A nanobody against a response regulator receiver protein

The target was a response regulator receiver protein from Anaeromyxobacter: MALTPVHVLPLTSTSRPRASREPCCVLVIEDDPDIREALAEALGYEGYDVLLAENGQEGLDVLREHSRPHVILLDLLMPVMSGWQFRQEQLADPALAGIPVVVVSASPPGDARPDRYLPKPFSIDDLLCAVAELSEPLRQRC

The starting nanobody, numbered sequentially along its chain, was: QVQLVESGGGLVQPGRSLRLSCAASGYSISRFRVAWYRQAPGKQRELVASISNGGSADYADSVKGRFTISRDNGKNTVYLQMNSLKPEDTAVYYCNVLARSYWGQGTQVTVSS

Predicted complex (target, then binder):
Amino acid sequence: MALTPVHVLPLTSTSRPRASREPCCVLVIEDDPDIREALAEALGYEGYDVLLAENGQEGLDVLREHSRPHVILLDLLMPVMSGWQFRQEQLADPALAGIPVVVVSASPPGDARPDRYLPKPFSIDDLLCAVAELSEPLRQRC
Amino acid sequence: QVQLVESGGGLVQPGRSLRLSCAASGYSISRFRVAWYRQAPGKQRELVASISNGGSADYADSVKGRFTISRDNGKNTVYLQMNSLKPEDTAVYYCNVLARSYWGQGTQVTVSS
Repeated sequence: MALTPVHVLPLTSTSRPRASREPCCVLVIEDDPDIREALAEALGYEGYDVLLAENGQEGLDVLREHSRPHVILLDLLMPVMSGWQFRQEQLADPALAGIPVVVVSASPPGDARPDRYLPKPFSIDDLLCAVAELSEPLRQRC
Repeated sequence: QVQLVESGGGLVQPGRSLRLSCAASGYSISRFRVAWYRQAPGKQRELVASISNGGSADYADSVKGRFTISRDNGKNTVYLQMNSLKPEDTAVYYCNVLARSYWGQGTQVTVSS
């Protein structure tokens, strides 16, 4: 009974961290339906949870209706609300400002000031690397 | 071909319950987020609930506490349990996989006294 191995019980019950059970979540804000679907499929096959929006306003609506994503993929040229306008709104809101942003665009980011920029056309590997680096900073994948 | 078939809709009195099903065929949904949307006459389609590939659920404020989304990946099916139904819940309910790329035909829910 007093033997230490039997009474050191908690180590085995926590062998599976909670983060490994719940996938990292990515919000993709992209107006082109073909690009949006391709990104969702690539991220889904890699095990990410994916939220989608067709423009900046829908992106803000998603952020206010759902659990916070770990990273945002943001196109800049979109109808209704551009990616620059989205970024301005995001940065002005303390609840949203800390979410990392990868800009994925044919246009230079300018004052969108992303955490990462991927010019179109981009490789899926570079996209997945950027997402992994920003969503799981303690687990370096690239 | 990917097909999504919603079922379980109907006419019910306020305060009653319905359970909607979204059965997928031709495609495994286990790796993807699935969502329920609804569209009332004359209104835009709105998100009701979504469930991640890991089983985490999110809800619109208007249904939180009354609706429960769940998934059974073995049956390739997602469910929406709708309790304490109100007339405001009257709509056609759609499921969606891969964020608006795959939609079902919808199932009508009518809540009327």

All structures and binding outcomes described here were computed, and none was measured.

The first variant carried Y102E in the binder's CDR3 and ranked worse than the starting design. Tyr102 had made no lasting contact with the target, yet with glutamate there the binder could not be placed reliably. No lost contact accounted for the result.

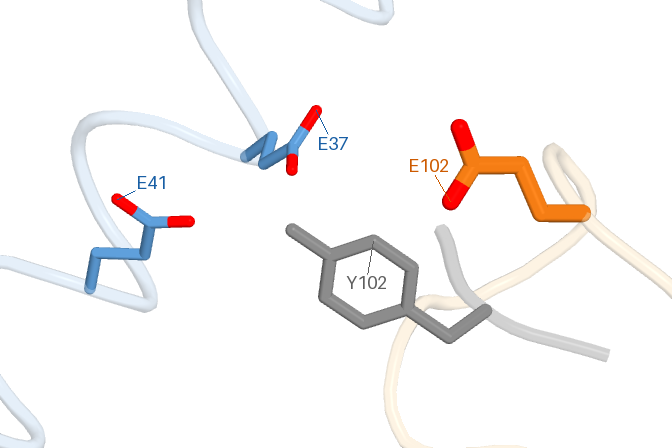
Y102E, overlaid on the earlier pose near target Glu37 and Glu41, with the old side chain gray, the new one orange and target residues blue. These views use one predicted model apiece and draw its polar contacts as dashes; the text goes by what most predictions agree on, which may be fewer bonds.

Predicted affinity also decreased with S101Y, one position earlier in CDR3. The serine had no regular partner on the target, and the bulky aromatic replacement left the binding orientation uncertain.

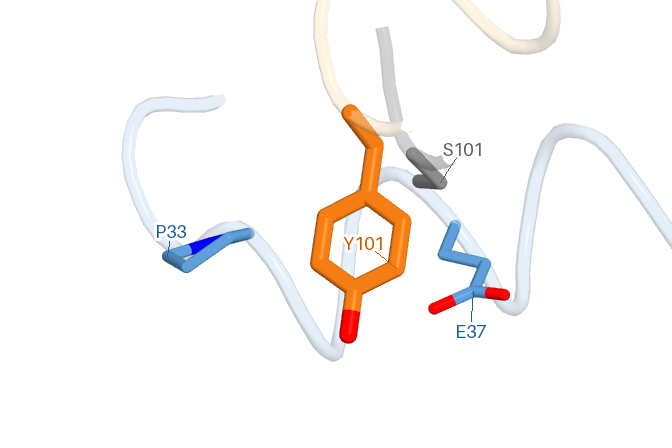
S101Y, with target Pro33 and Glu37.

With S101K, the modelled interface improved. Lysine, like serine, formed no persistent contact, although binder Arg31 in CDR1 gained packing against target Gly44. The added positive charge may have suited this acidic face of the target in a way that neutral tyrosine could not. This variant became the running best.

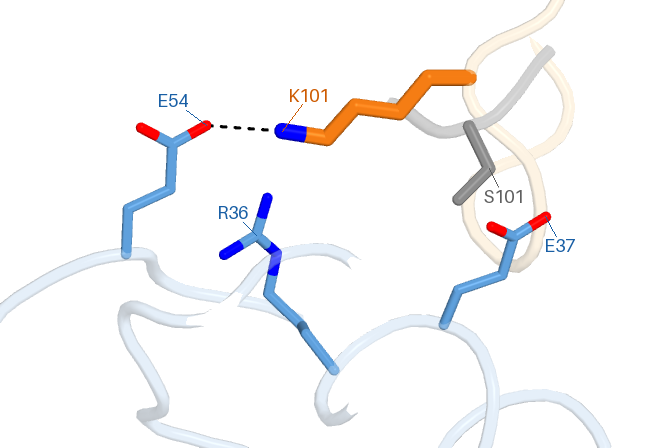
S101K, with target Arg36, Glu37 and Glu54.

Pairing F32S in CDR1 with A99P in CDR3 gave a variant that ranked far worse. Binder Phe32 had rested against target Gly44 and Tyr45, while Ala99 had grazed target Leu52; afterwards no dependable pose emerged. A helical glycine leaves a flat patch that an aromatic ring can cover and serine cannot. Proline may also have distorted CDR3, and the two effects could not be separated.

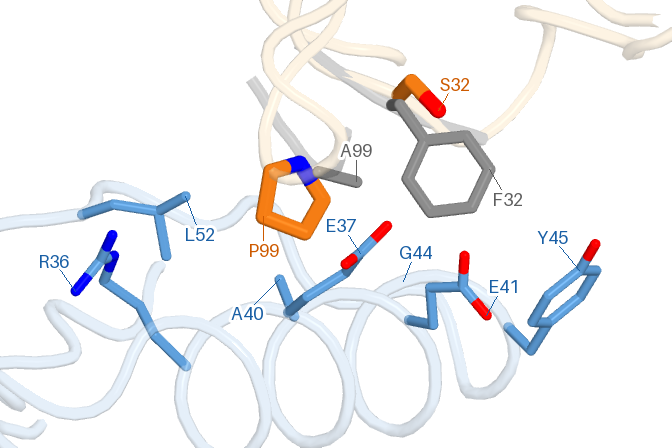
F32S and A99P, overlaid on the earlier pose, with target residues including Gly44, Tyr45 and Leu52.

The CDR2 swap S52N was predicted to stabilize the complex. Serine had hydrogen-bonded to target Glu22 and lain against Asp49. Asparagine kept both contacts, added a hydrogen bond to Asp49 and touched target Pro23. Its amide, able to donate two hydrogen bonds, apparently served both carboxylates. The swap joined S101K in the running best.

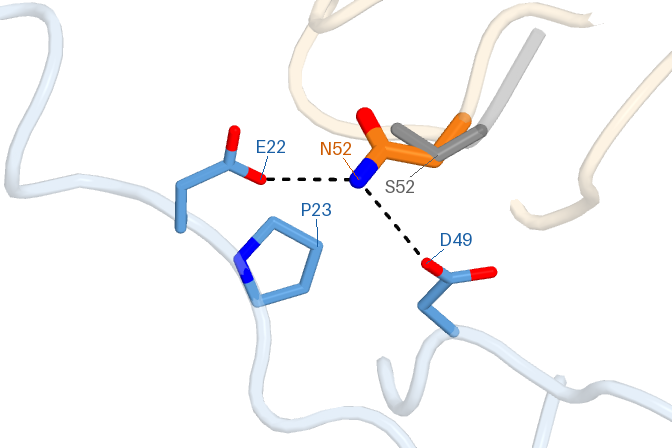
S52N, with target Glu22, Pro23 and Asp49.

When R33E in CDR1 was combined with R100P in CDR3, predicted affinity was much lower. Binder Arg33 had formed a salt bridge with target Asp49 and packed against Leu51, and binder Arg100 had paired with target Glu58. The variant had no well-defined binding mode. It removed both positive charges and put an acid where Asp49 would probably repel it, though either swap could have driven the loss.

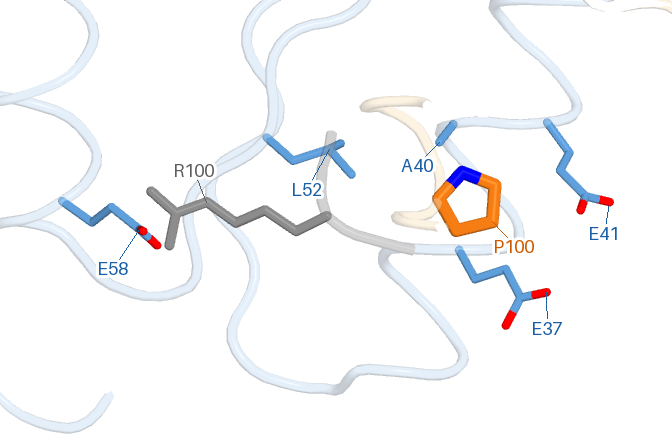
R100P, overlaid on the earlier pose, with target residues including Leu52 and Glu58.

The modelled interface deteriorated sharply with L98G and A99E, both in CDR3. Binder Leu98 had lightly brushed target Ala40, Glu41 and Leu52, and binder Ala99 had sat against that same leucine. With the swaps, the binder's position became uncertain. Glycine may have loosened the loop, and glutamate may have been unwelcome beside a hydrophobic residue surrounded by acids.

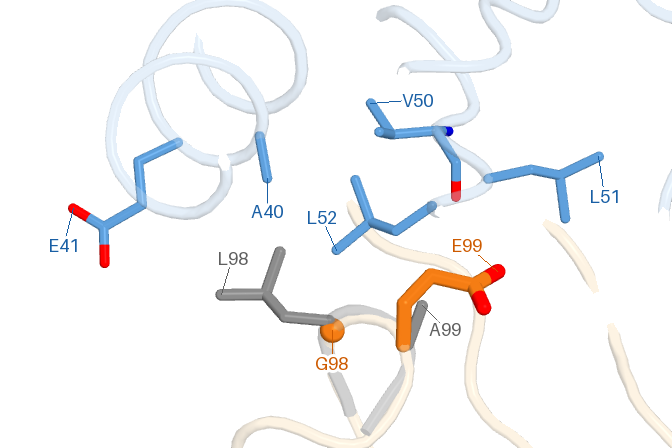
L98G and A99E, overlaid on the earlier pose, with target residues including Ala40, Glu41 and Leu52.

Another CDR3 pair, A99H and R100K, increased predicted affinity. Histidine lay against target Leu52, as alanine had. Lysine preserved arginine's salt bridge to target Glu58 and also engaged Glu54. The added charge pairing was a plausible source of the gain, although this variant did not isolate it. Both swaps entered the running best.

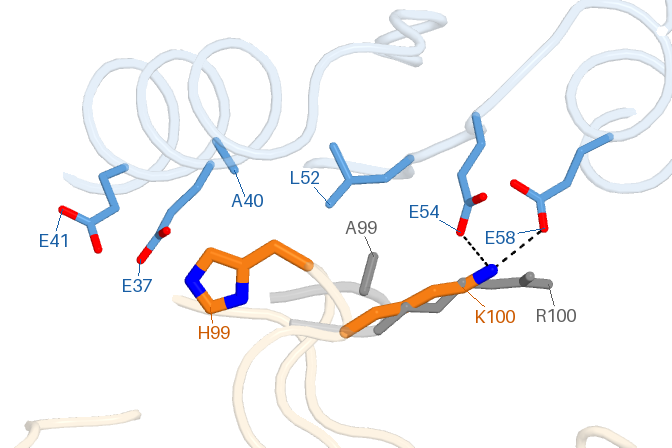
A99H and R100K, with the old binder overlaid on the new pose and target residues including Leu52, Glu54 and Glu58.

R33P, made alone in CDR1, was predicted to destabilize the complex severely. It removed the arginine that paired with target Asp49 and leaned on Leu51, and no reliable placement remained. Both variants lacking Arg33 thus fared very poorly, suggesting that this site suited a long aliphatic stem with a positive tip, although proline could also have disturbed the backbone.

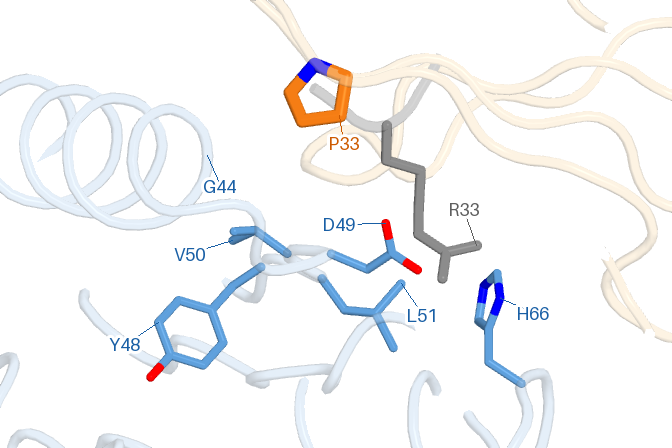
R33P, with target residues including Asp49 and Leu51.

In CDR2, N52E ranked far worse than the running best. Asparagine had hydrogen-bonded to target Glu22 and Asp49, whereas the glutamate variant found no convincing pose. A carboxylate cannot donate those bonds and would probably be repelled by both acids.

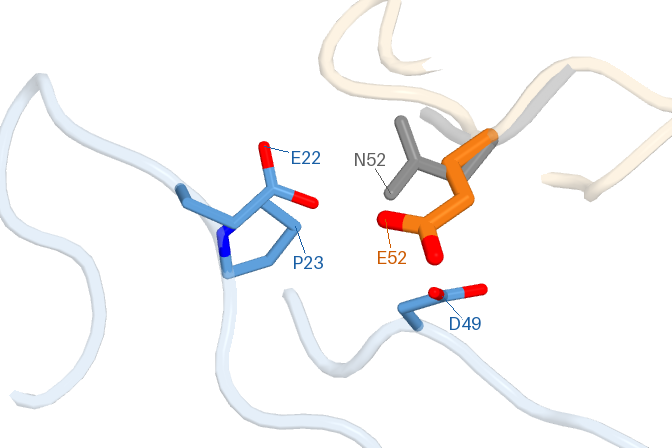
N52E, overlaid on the earlier pose, with target Glu22, Pro23 and Asp49.

For N53R in CDR2 together with H99A in CDR3, predicted affinity was lower. Binder Asn53 had hydrogen-bonded to the target backbone at Gly47 and Tyr48; arginine bonded to it at Gly44 and Tyr48 and lay against Pro23 and Gly47. Binder Ala99 only skimmed target Ala40 and Leu52, where histidine had packed against the leucine. Elsewhere, framework Leu47 gained contact with target His66, but binder Asn52, Lys100 and Tyr102 lost their polar links to target Asp49, Glu54 and Glu37, respectively. These scattered losses may have outweighed the gains, and neither swap could be singled out.

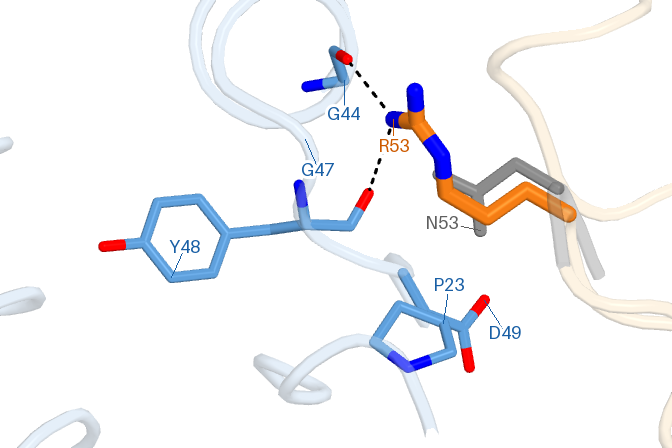
N53R, with target Pro23, Gly44, Gly47, Tyr48 and Asp49.

With N52Q in CDR2, predicted affinity decreased steeply. Glutamine retained the hydrogen bond to target Glu22 and packed against Pro23 and Asp49, but no longer hydrogen-bonded to Asp49. Neighbouring binder Asn53 also lost its bond to the backbone of target Gly47. Since the amide was the same, a single extra methylene seemed enough to spoil the geometry.

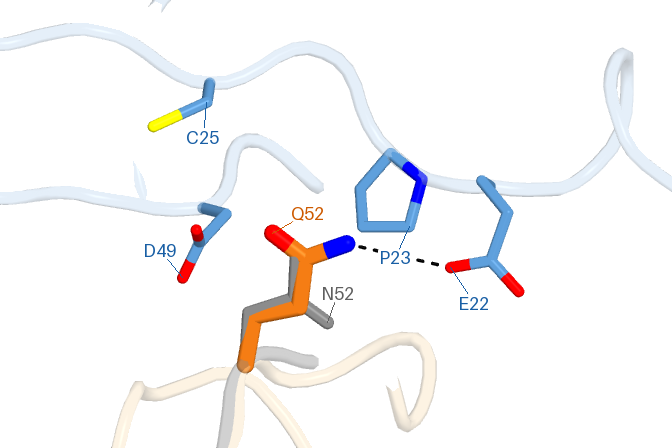
N52Q, with the old binder overlaid on the new pose and target Glu22, Pro23, Cys25 and Asp49.

N52Y, at the same position, made the modelled interface deteriorate greatly. The amide that had linked target Glu22 and Asp49 was gone, and the binder took up no clear orientation. The ring was probably too large for a site where serine and asparagine had both done better than any longer residue tried.

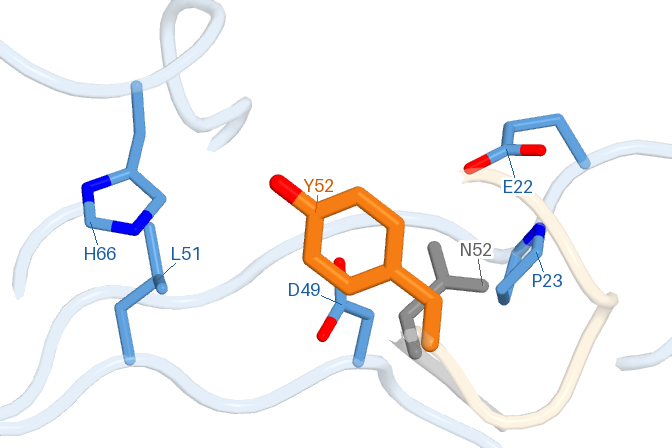
N52Y, overlaid on the earlier pose, with target residues including Glu22, Pro23 and Asp49.

The CDR1 swap R31H left predicted affinity essentially unchanged. Histidine kept arginine's packing against target Gly44 and Tyr45 but lacked its hydrogen bond to the Tyr45 backbone, and binder Lys100 lost its salt bridge to target Glu54. Packing may therefore have mattered more than charge at position 31. The running best retained arginine.

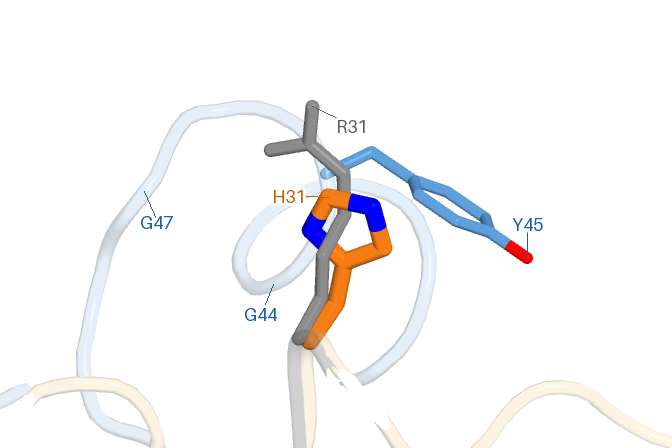
R31H, with target Gly44, Tyr45 and Gly47.

The variant with L98V in CDR3 ranked better and became the running best. Leucine had by then been resting against target Leu52; the shorter valine made only glancing contact with Val50 and Leu52, and the pose shifted. Binder His99 left target Leu52 to pack against and hydrogen-bond with Glu41, while binder Lys100 gave up target Glu54 and Glu58 and moved against Glu37. The smaller side chain may have let CDR3 settle onto the target's acidic helix.

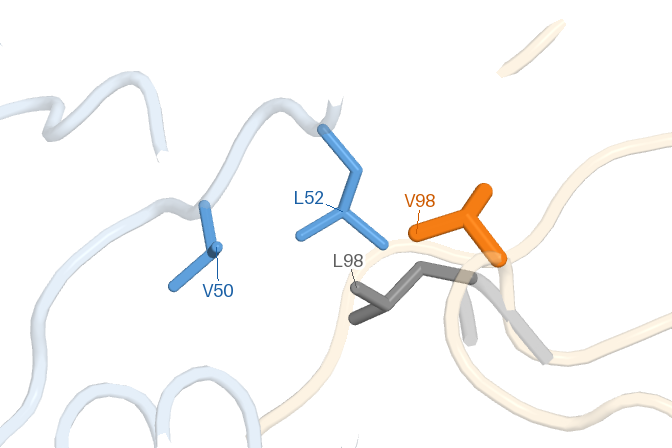
L98V, with the old binder overlaid on the new pose and target Val50 and Leu52.

The best design overall carried S52N, L98V, A99H, R100K and S101K. It ranked far better than the start, and its interface was predicted with moderate confidence. Its sequence was: QVQLVESGGGLVQPGRSLRLSCAASGYSISRFRVAWYRQAPGKQRELVASINNGGSADYADSVKGRFTISRDNGKNTVYLQMNSLKPEDTAVYYCNVVHKKYWGQGTQVTVSS

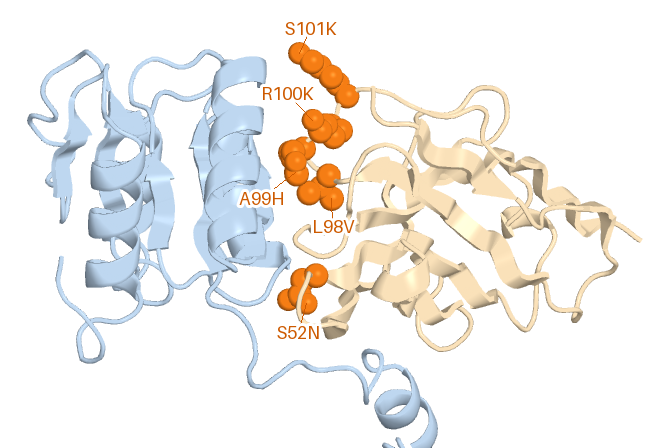
The final complex, with the target pale blue, the binder pale orange and the side chains that differ from the start as orange spheres.

Taken together, the predictions favored a binder that met this target's acids with positive charges and hydrogen-bond donors. In CDR1, Arg33 paired with target Asp49 and lay against Leu51, Tyr27 hydrogen-bonded to target Glu41, and Phe32 and Arg31 covered target Gly44 and Tyr45, with histidine serving about equally at position 31. In CDR2, the preferred residue at position 52 was asparagine, whose short amide linked target Glu22 and Asp49, while binder Asn53 held the nearby target backbone.

In CDR3, the predictions favored compact valine over leucine at position 98, followed by a polar, basic stretch. In the final pose, His99 bonded to target Glu41, Lys100 formed salt bridges with target Glu37 and Glu41, and Lys101 paired with target Asp34. They disfavored residues longer than asparagine at position 52, tyrosine at 101, and the variants that gave up Phe32 or Arg33. Every variant that introduced a glutamate or a proline also ranked worse, although several of these carried a second swap.